CD300 molecule like family member g: minibinder design notes

Target, CD300 molecule like family member g: MQLLVLLWGCLLLPGYEALEGPKEISGFEGDTVSLQCIYREELRDHRKYWCRKGGILFARCSGTIYAGEEGQETTEGRVSIRDSRQELSLIVTLWNLTLQDAGKYWCGVEKRGPDESLLISLFVFPGNKYLSFPRLGPVAAEGRGRGGGA
Starting minibinder, the first template: EEELIEFRKGNFRVTIYIAREEEDGKTYIVFAIKIYDKKTGVLFMAYGKEDSEEALERALRRVEEEAKKISPELAAIVPIVAAKIRAWVRANQ

Structure prediction before any mutation:
């Protein structure tokens, strides 16, 4: 019991991943990706956020961006967030992906007690410059890529 | 019985939730610590559900230890938070 309680200090209480949405998202360098985190009706008027997960044991976030009022889009750097309260949906857009953006993120909803959240893994793949090859030989005039993004 | 404490210190916004909750006939001390650093955008969160004051003390000590690994500024805030939680527990026995 006490050992579990000590580890418990880093976990959410019952319903620790209560928001619905993608567990994994991906894109190529330069892509823009969007996702939705669906929250329950009781949280409609609560403040929502997006952040990059840090640390192993504790819930630590960096680059935290808070959503504004209904329909307001908040942008910080290459991240936009909008709370669509009629649809109970937090919409996050990541612009112009870089390889360094790969990692784990939280979308979350503030509460008096422990927050409700969703952990999302972002994968970013290289090699998205027009899906073209060096202009040599038979393919000099056109690119022939194996990348699905183009 | 529950309490929500909010305050600011420098660039930090600090939120403390603490309550006694009953589950299956047993009383727990529940806390949620949230510290947002406006300067860096770092959000530190620590949640606990403890079945005794001894367990609460161990949990708070662990939170203090983890805060030290993050930054000196956060390490200075968390003892203040822990003291407020301890004071609430004493006042609401």
């Amino acid at each position: 019991m006490q050992l579990l309680v000590l580890l418990w200090g880093c976990l959410l209480l019952p319903g620790y991943e209560a928001l619905e949405g993608p567990k994994e998202i991906s894109g190529f360098e330069g892509d823009t990706v969007s996702l939705q985190c669906i929250y329950r009706e009781e949280l409609r008027d609560h403040r929502k956020y997006w952040c990059r997960k840090g640390g192993i044991l504790f819930a630590r976030c960096s680059g935290t961006i808070y959503a504004g009022e209904e329909g307001q889009e908040t942008t910080e750097g290459r991240v936009s967030i909008r709370d669509s309260r009629q649809e109970l949906s937090l919409i996050v857009t990541l612009w112009n992906l870089t390889l360094q953006d790969a990692g784990k993120y939280w979308c979350g909803v503030e509460k008096r007690g422990p927050d409700e959240s969703l952990l999302i893994s972002l994968f970013v793949f290289p090699g998205n410059k027009y899906l073209s090859f060096p202009r040599l030989g038979p393919v000099a005039a056109e690119g022939r890529g194996r990348g699905g993004g183009a | 019985e529950e309490e929500l404490i909010e305050f600011r210190k420098g660039n930090f916004r600090v939120t403390i939730y603490i309550a006694r909750e009953e589950e299956d006939g047993k009383t727990y001390i529940v806390f949620a610590i949230k510290i947002y650093d406006k300067k860096t955008g770092v959000l530190f969160m620590a949640y606990g559900k403890e079945d005794s004051e001894e367990a609460l003390e161990r949990a708070l000590r662990r939170v203090e230890e983890e805060a030290k690994k993050i930054s000196p500024e956060l390490a200075a805030i968390v003892p203040i938070v822990a003291a407020k939680i301890r004071a609430w527990v004493r006042a609401n026995q």

Structures and outcomes here are all computed, not measured: whether a change strengthens, weakens or preserves binding is a computational judgment, and real binding is unknown.

1. Design 1 makes the change T15A on strand 2 of the binder. It is computed to be neutral. Thr15 has no lasting contact with the target in the template, and Ala15 has none either. The swap removes a small polar side chain from a position that does not take part in the interface, which probably explains why the prediction hardly moves. The template stays as it was.

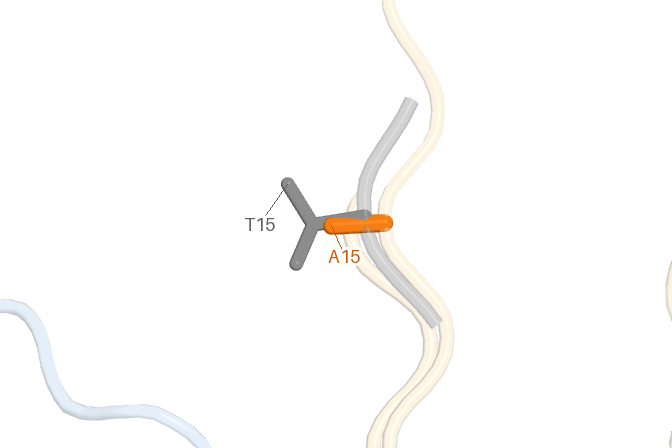
Close-up of T15A, with the old side chain in gray and the new one in orange; target residues would be blue, but none is close enough to be drawn. Dashes in these pictures mark polar contacts in a single prediction; only those that persist from model to model count as bonds in the text.

2. Design 2 changes helix 1 of the binder with E66Q, and the change is computed to be neutral. Glu66 rests against the target's Phe58 in the template, and Gln66 does the same. The two side chains are close in size but only glutamate is charged, so the negative charge does not seem to matter here. The template is kept.

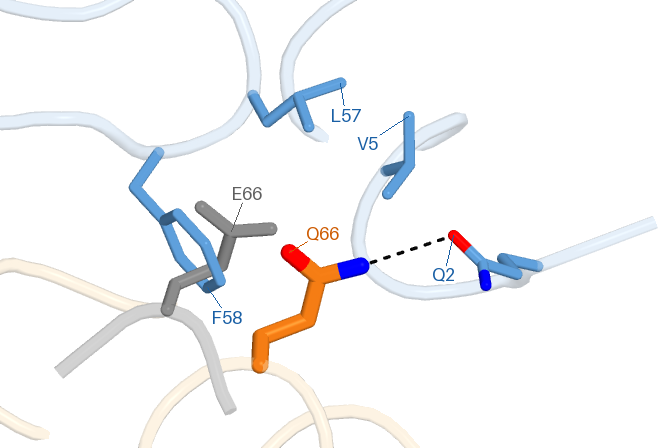
Close-up of E66Q beside the target's Leu57 and Phe58.

3. Design 3 returns to the same helix position with E66P. This one is computed to be unfavorable. Pro66 has no lasting contact with the target, whereas Glu66 touches the target's Phe58. The whole pose shifts as well, and the binder's Ala46 and Val63 both lose their own contacts with Phe58. Proline fits poorly inside a helix, so a disturbed helix 1 is a likely cause. The template does not change.

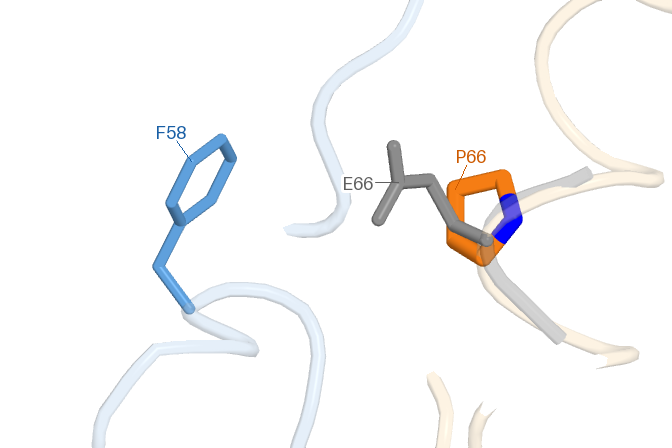
Close-up of E66P near the target's Phe58.

4. Design 4 carries V42L, on strand 4 of the binder, and is computed to be favorable. In the template, Val42 sits against the target's Arg60 and Ser62. Leu42 instead meets Tyr49 and Cys61 of the target, while its backbone hydrogen-bonds to Thr64 and Tyr66. Elsewhere the binder's Tyr47 gains contact with the target's Asp115 and Ala55 with Gly9, though Ala46 loses Phe58. Leucine is the larger hydrophobic side chain, and that extra reach may be what helps. V42L is carried forward, and this design becomes the template.

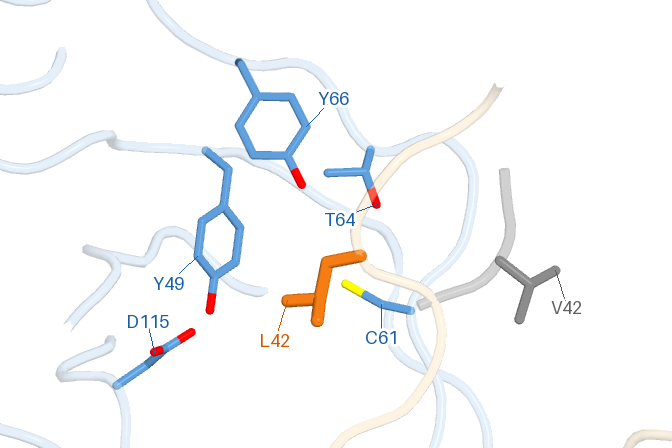
Close-up of V42L, with the old binder laid onto the new pose, near the target's Tyr49, Cys61, Thr64, Tyr66 and Asp115.

5. Design 5 combines two changes on helix 1, E54Y + E66V, and together they are computed to be strongly unfavorable. Position 54 has no lasting contact with the target before or after. Glu66 has none in this template either, while Val66 reaches the target's Leu57. The pose shifts: Arg13 of the binder gains a salt bridge with the target's Glu110 and Tyr36 gains contact with Tyr66, but Leu42 loses Tyr49, Cys61 and its backbone hydrogen bond to Thr64. Those losses may account for part of the drop. Which of the two changes is responsible cannot be told, and neither is kept.

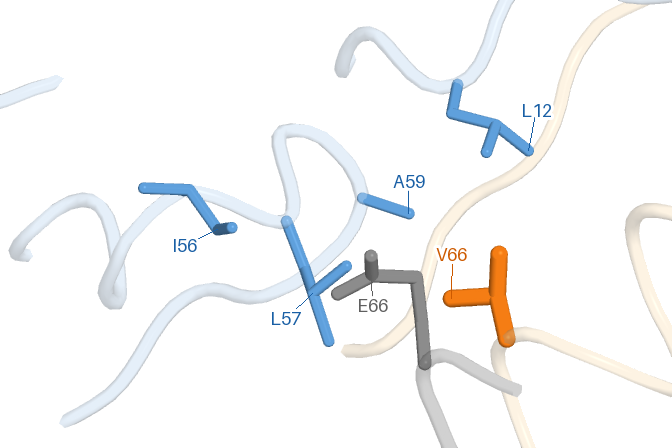
Close-up of E66V near the target's Leu12, Ile56, Leu57 and Ala59.

6. Design 6 makes the single change Y36M on strand 3, which is computed to be strongly unfavorable. Tyr36 lies against the target's Glu110 in the template; Met36 has only slight contact with Thr64 and Tyr66. The binder's Leu42 is also affected, giving up Tyr49, Cys61 and a backbone hydrogen bond to Thr64 and picking up Arg60. Methionine is hydrophobic but has no aromatic ring, so the ring may be what this position needs. The template remains in place.

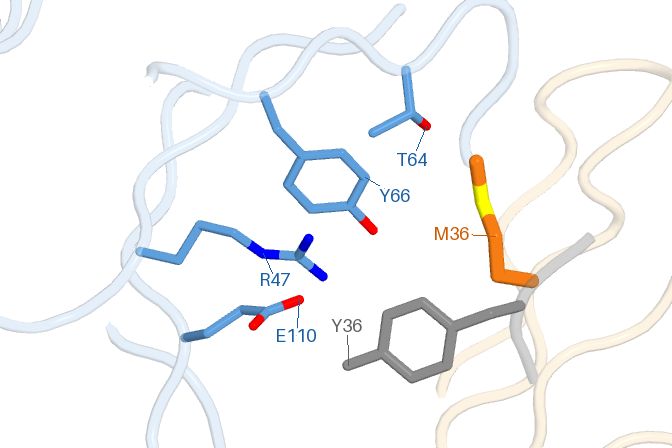
Close-up of Y36M near the target's Arg47, Thr64, Tyr66 and Glu110.

7. Design 7 pairs L42V + R58K, and the pair is computed to be unfavorable. Val42 goes back to touching the target's Arg60 and Ser62, and loses the contacts with Tyr49 and Cys61 and the backbone hydrogen bonds to Thr64 and Tyr66. On helix 1, the side chain of Arg58 hydrogen-bonds to the backbone of the target's Leu6 and rests on Cys10, while Lys58 has no lasting contact. The pose shifts too. Both positions lose contacts, so the blame cannot be divided, although the result agrees with design 4, where leucine alone is preferred to valine. The template is unchanged.

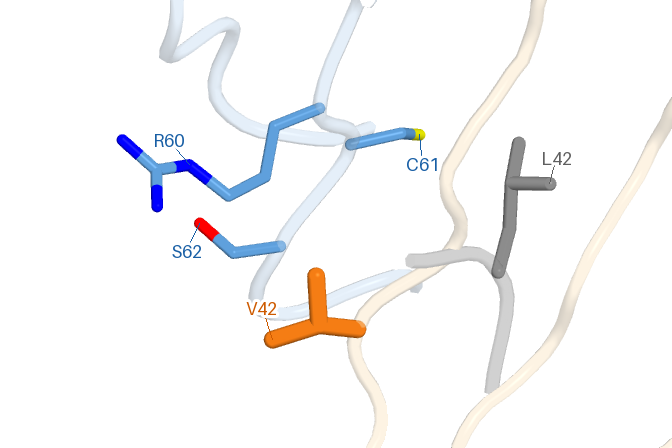
Close-up of L42V, with the old binder laid onto the new pose, near the target's Arg60, Cys61 and Ser62.

8. Design 8 reverses a charge on strand 1 of the binder with R8E. The change is computed to be unfavorable. Neither Arg8 nor Glu8 has a lasting contact with the target, yet the pose shifts. The side chain of Lys34 loses its hydrogen bond to the backbone of the target's Gly113, and Leu42 moves off Tyr49, while Leu42 gains Ser62 and Leu43 gains Cys61. The contacts do not explain why a residue away from the interface has this effect. The template stays.

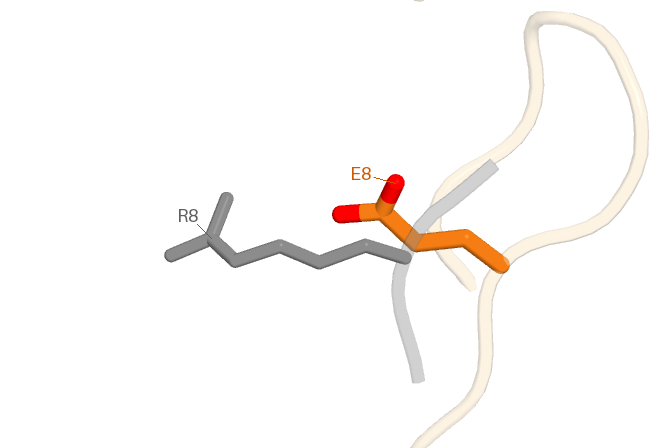
Close-up of R8E, where no target residue is close enough to be drawn.

9. Design 9 introduces Y17N on strand 2 and is computed to be unfavorable. Tyr17 covers the target's Arg112, Gly113 and Pro114. Asn17 keeps the first two, and its side chain adds a hydrogen bond to the backbone of Gly113, but Pro114 is lost. Contacts from Tyr47 to Asp115 and from Ala55 to Gly9 disappear as well. The likely lesson is that one new polar contact does not replace the surface of a large aromatic ring. The change is dropped.

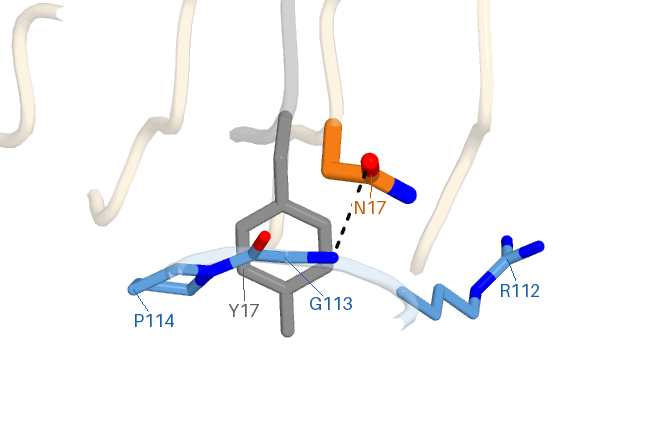
Close-up of Y17N near the target's Arg112, Gly113 and Pro114.

10. Design 10 trims a side chain at the end of strand 4 with E50A, which is computed to be favorable. Glu50 rests on the target's Cys10, and its side chain hydrogen-bonds to that residue's backbone; Ala50 has no lasting contact. What appears is elsewhere: Glu6 of the binder forms a salt bridge with the target's Arg47, and Arg13 now touches Arg47 and hydrogen-bonds to Tyr66. Tyr17 loses Pro114, and Leu42 loses Tyr49 and Cys61. The local contacts alone would suggest the opposite result, so the benefit may come from the new polar contacts of Glu6 and Arg13. E50A joins V42L in the template.

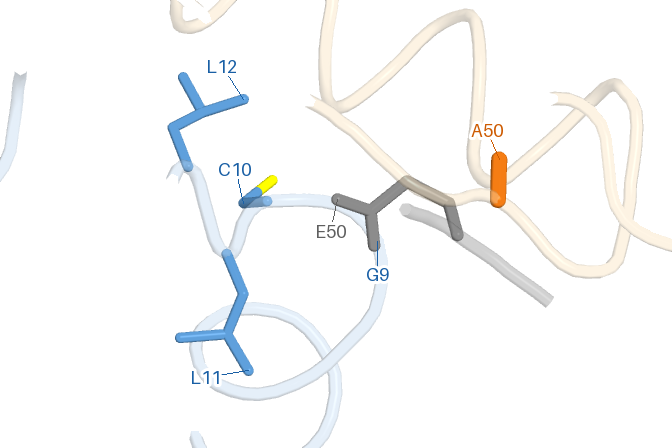
Close-up of E50A near the target's Gly9, Cys10, Leu11 and Leu12.

11. Design 11 replaces an acid on strand 1 with E2V, a change computed to be strongly unfavorable. Glu2 forms a salt bridge with the target's Arg112, and Val2 has only slight contact with it. The binder's Glu6 and Arg13 also lose their contacts with Arg47, and Leu43 loses Thr64. An uncharged side chain cannot pair with arginine, which is probably the main cost. The template still has Glu2.

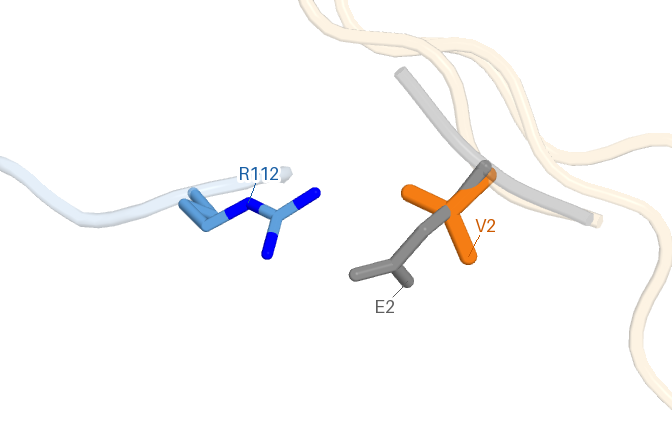
Close-up of E2V near the target's Arg112.

12. Design 12 joins E2D + Y17S, and the combination is computed to be unfavorable. Asp2 keeps the salt bridge with the target's Arg112 and also rests against it. Ser17 has only slight contact with Gly113, where Tyr17 covers both Arg112 and Gly113. Leu4 loses Arg112, and Glu6 and Arg13 lose Arg47, while Leu42 regains Tyr49 and Cys61. Since the acid still pairs with arginine, the small Ser17 may be the weaker part, but the two changes are not tested apart. Neither enters the template.

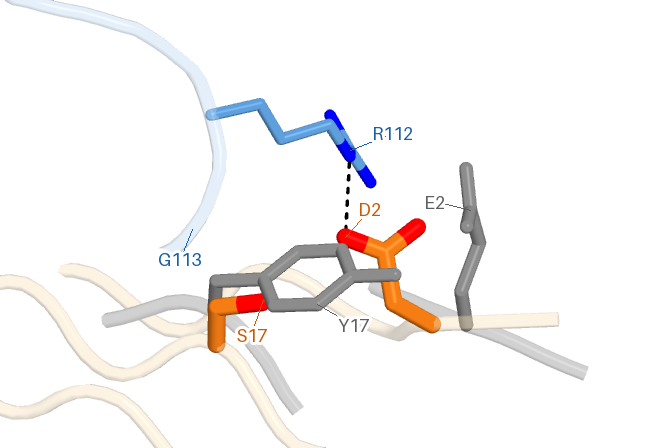
Close-up of E2D + Y17S near the target's Arg112 and Gly113.

13. Design 13 brings together G41K + V63I, on strand 4 and helix 1, and is computed to be favorable. Lys41 keeps the backbone hydrogen bonds that Gly41 makes with the target's Thr64, and adds contact with Gly63 and Thr64 and a salt bridge with Glu76. Ile63 rests firmly on Phe58, which Val63 only grazes. Arg62 of the binder also gains Leu7 and Leu57. A positive charge facing Glu76 and a larger hydrophobic side chain facing Phe58 both make sense, but their shares cannot be separated. Both changes go into the template.

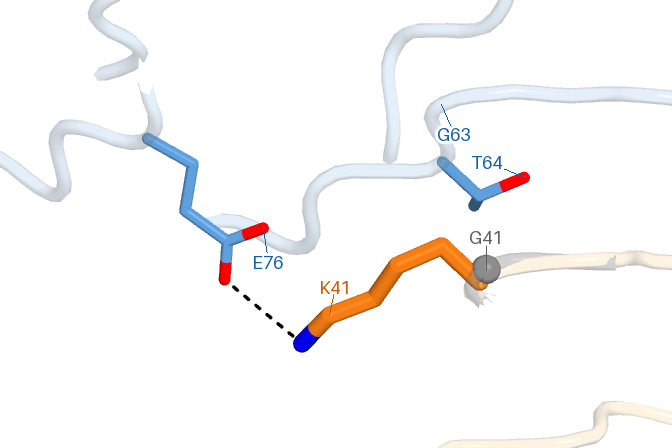
Close-up of G41K near the target's Gly63, Thr64 and Glu76.

14. Design 14 places a proline on helix 1 with A59P, and is computed to be unfavorable. Pro59 still touches the target's Cys10, as Ala59 does, and even adds Leu12. Tyr17 gains Pro114, and the side chain of Tyr36 gains a hydrogen bond to Glu110. Against this, Arg13 loses its hydrogen bond to Tyr66 and its salt bridge with Glu110. As at position 66, proline is a poor fit within a helix, and this probably outweighs the added local contact. The template keeps Ala59.

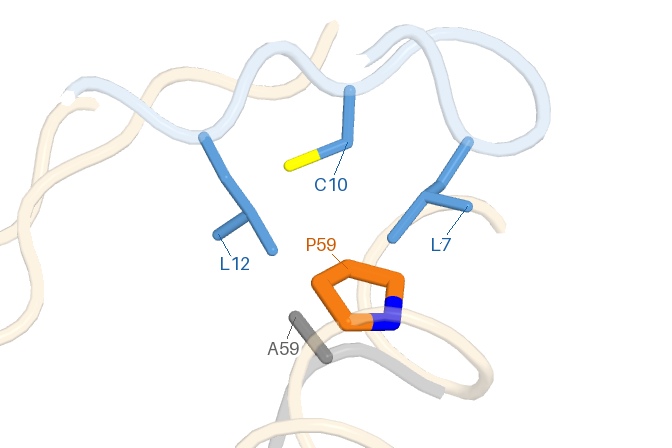
Close-up of A59P near the target's Leu7, Cys10 and Leu12.

15. Design 15 tests Y36F on strand 3, and the change is computed to be neutral. Tyr36 rests against the target's Thr64 and Tyr66 in this template, and Phe36 holds the same two contacts. Phenylalanine keeps the aromatic ring and lacks only the hydroxyl, so the hydroxyl seems to add little. The template is not replaced.

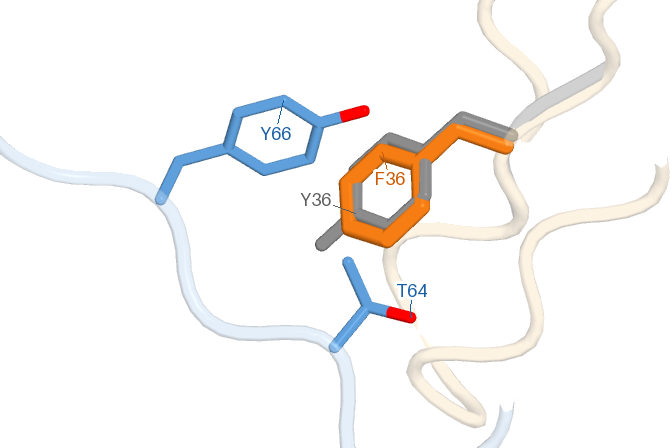
Close-up of Y36F near the target's Thr64 and Tyr66.

The best design overall is design 13, which carries V42L + E50A + G41K + V63I. Taken together, these changes are computed to be strongly favorable against the starting minibinder.

Best design: EEELIEFRKGNFRVTIYIAREEEDGKTYIVFAIKIYDKKTKLLFMAYGKADSEEALERALRRIEEEAKKISPELAAIVPIVAAKIRAWVRANQ

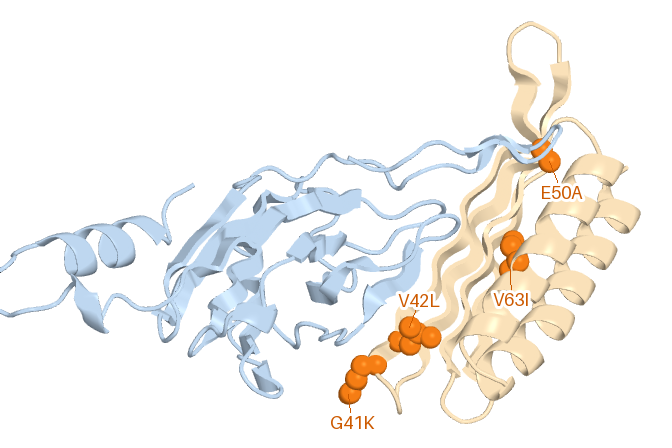
The whole final complex, with the target in pale blue, the binder in pale orange and the side chains that differ from the start as orange spheres.

What this target wants from a binder

The predictions favor an acid at binder position 2, facing the target's Arg112. Glutamate does this well, valine is strongly disfavored, and aspartate keeps the salt bridge but is tried only alongside another change. Position 17 favors a large aromatic side chain over Arg112 and Gly113: asparagine is unfavorable there, and serine appears only in an unfavorable pair.

Position 36 also calls for an aromatic ring, near the target's Thr64 and Tyr66. Tyrosine and phenylalanine are predicted to be equivalent, and methionine is much worse. At position 42, leucine is preferred to valine, although the target residues it touches vary from one template to the next.

Lysine at 41, facing Glu76, and isoleucine at 63, against Phe58, look useful as a pair, with their separate shares unknown. At position 50, alanine is favored over glutamate even though it gives up a hydrogen bond. Arginine at 58 makes contacts that lysine does not, but that comparison is clouded by a second change.

Proline within helix 1 is best avoided, since it is unfavorable at both 59 and 66. Glutamine is tolerated at 66, and alanine at 15. Distance from the target does not make a position safe to change, as R8E shows.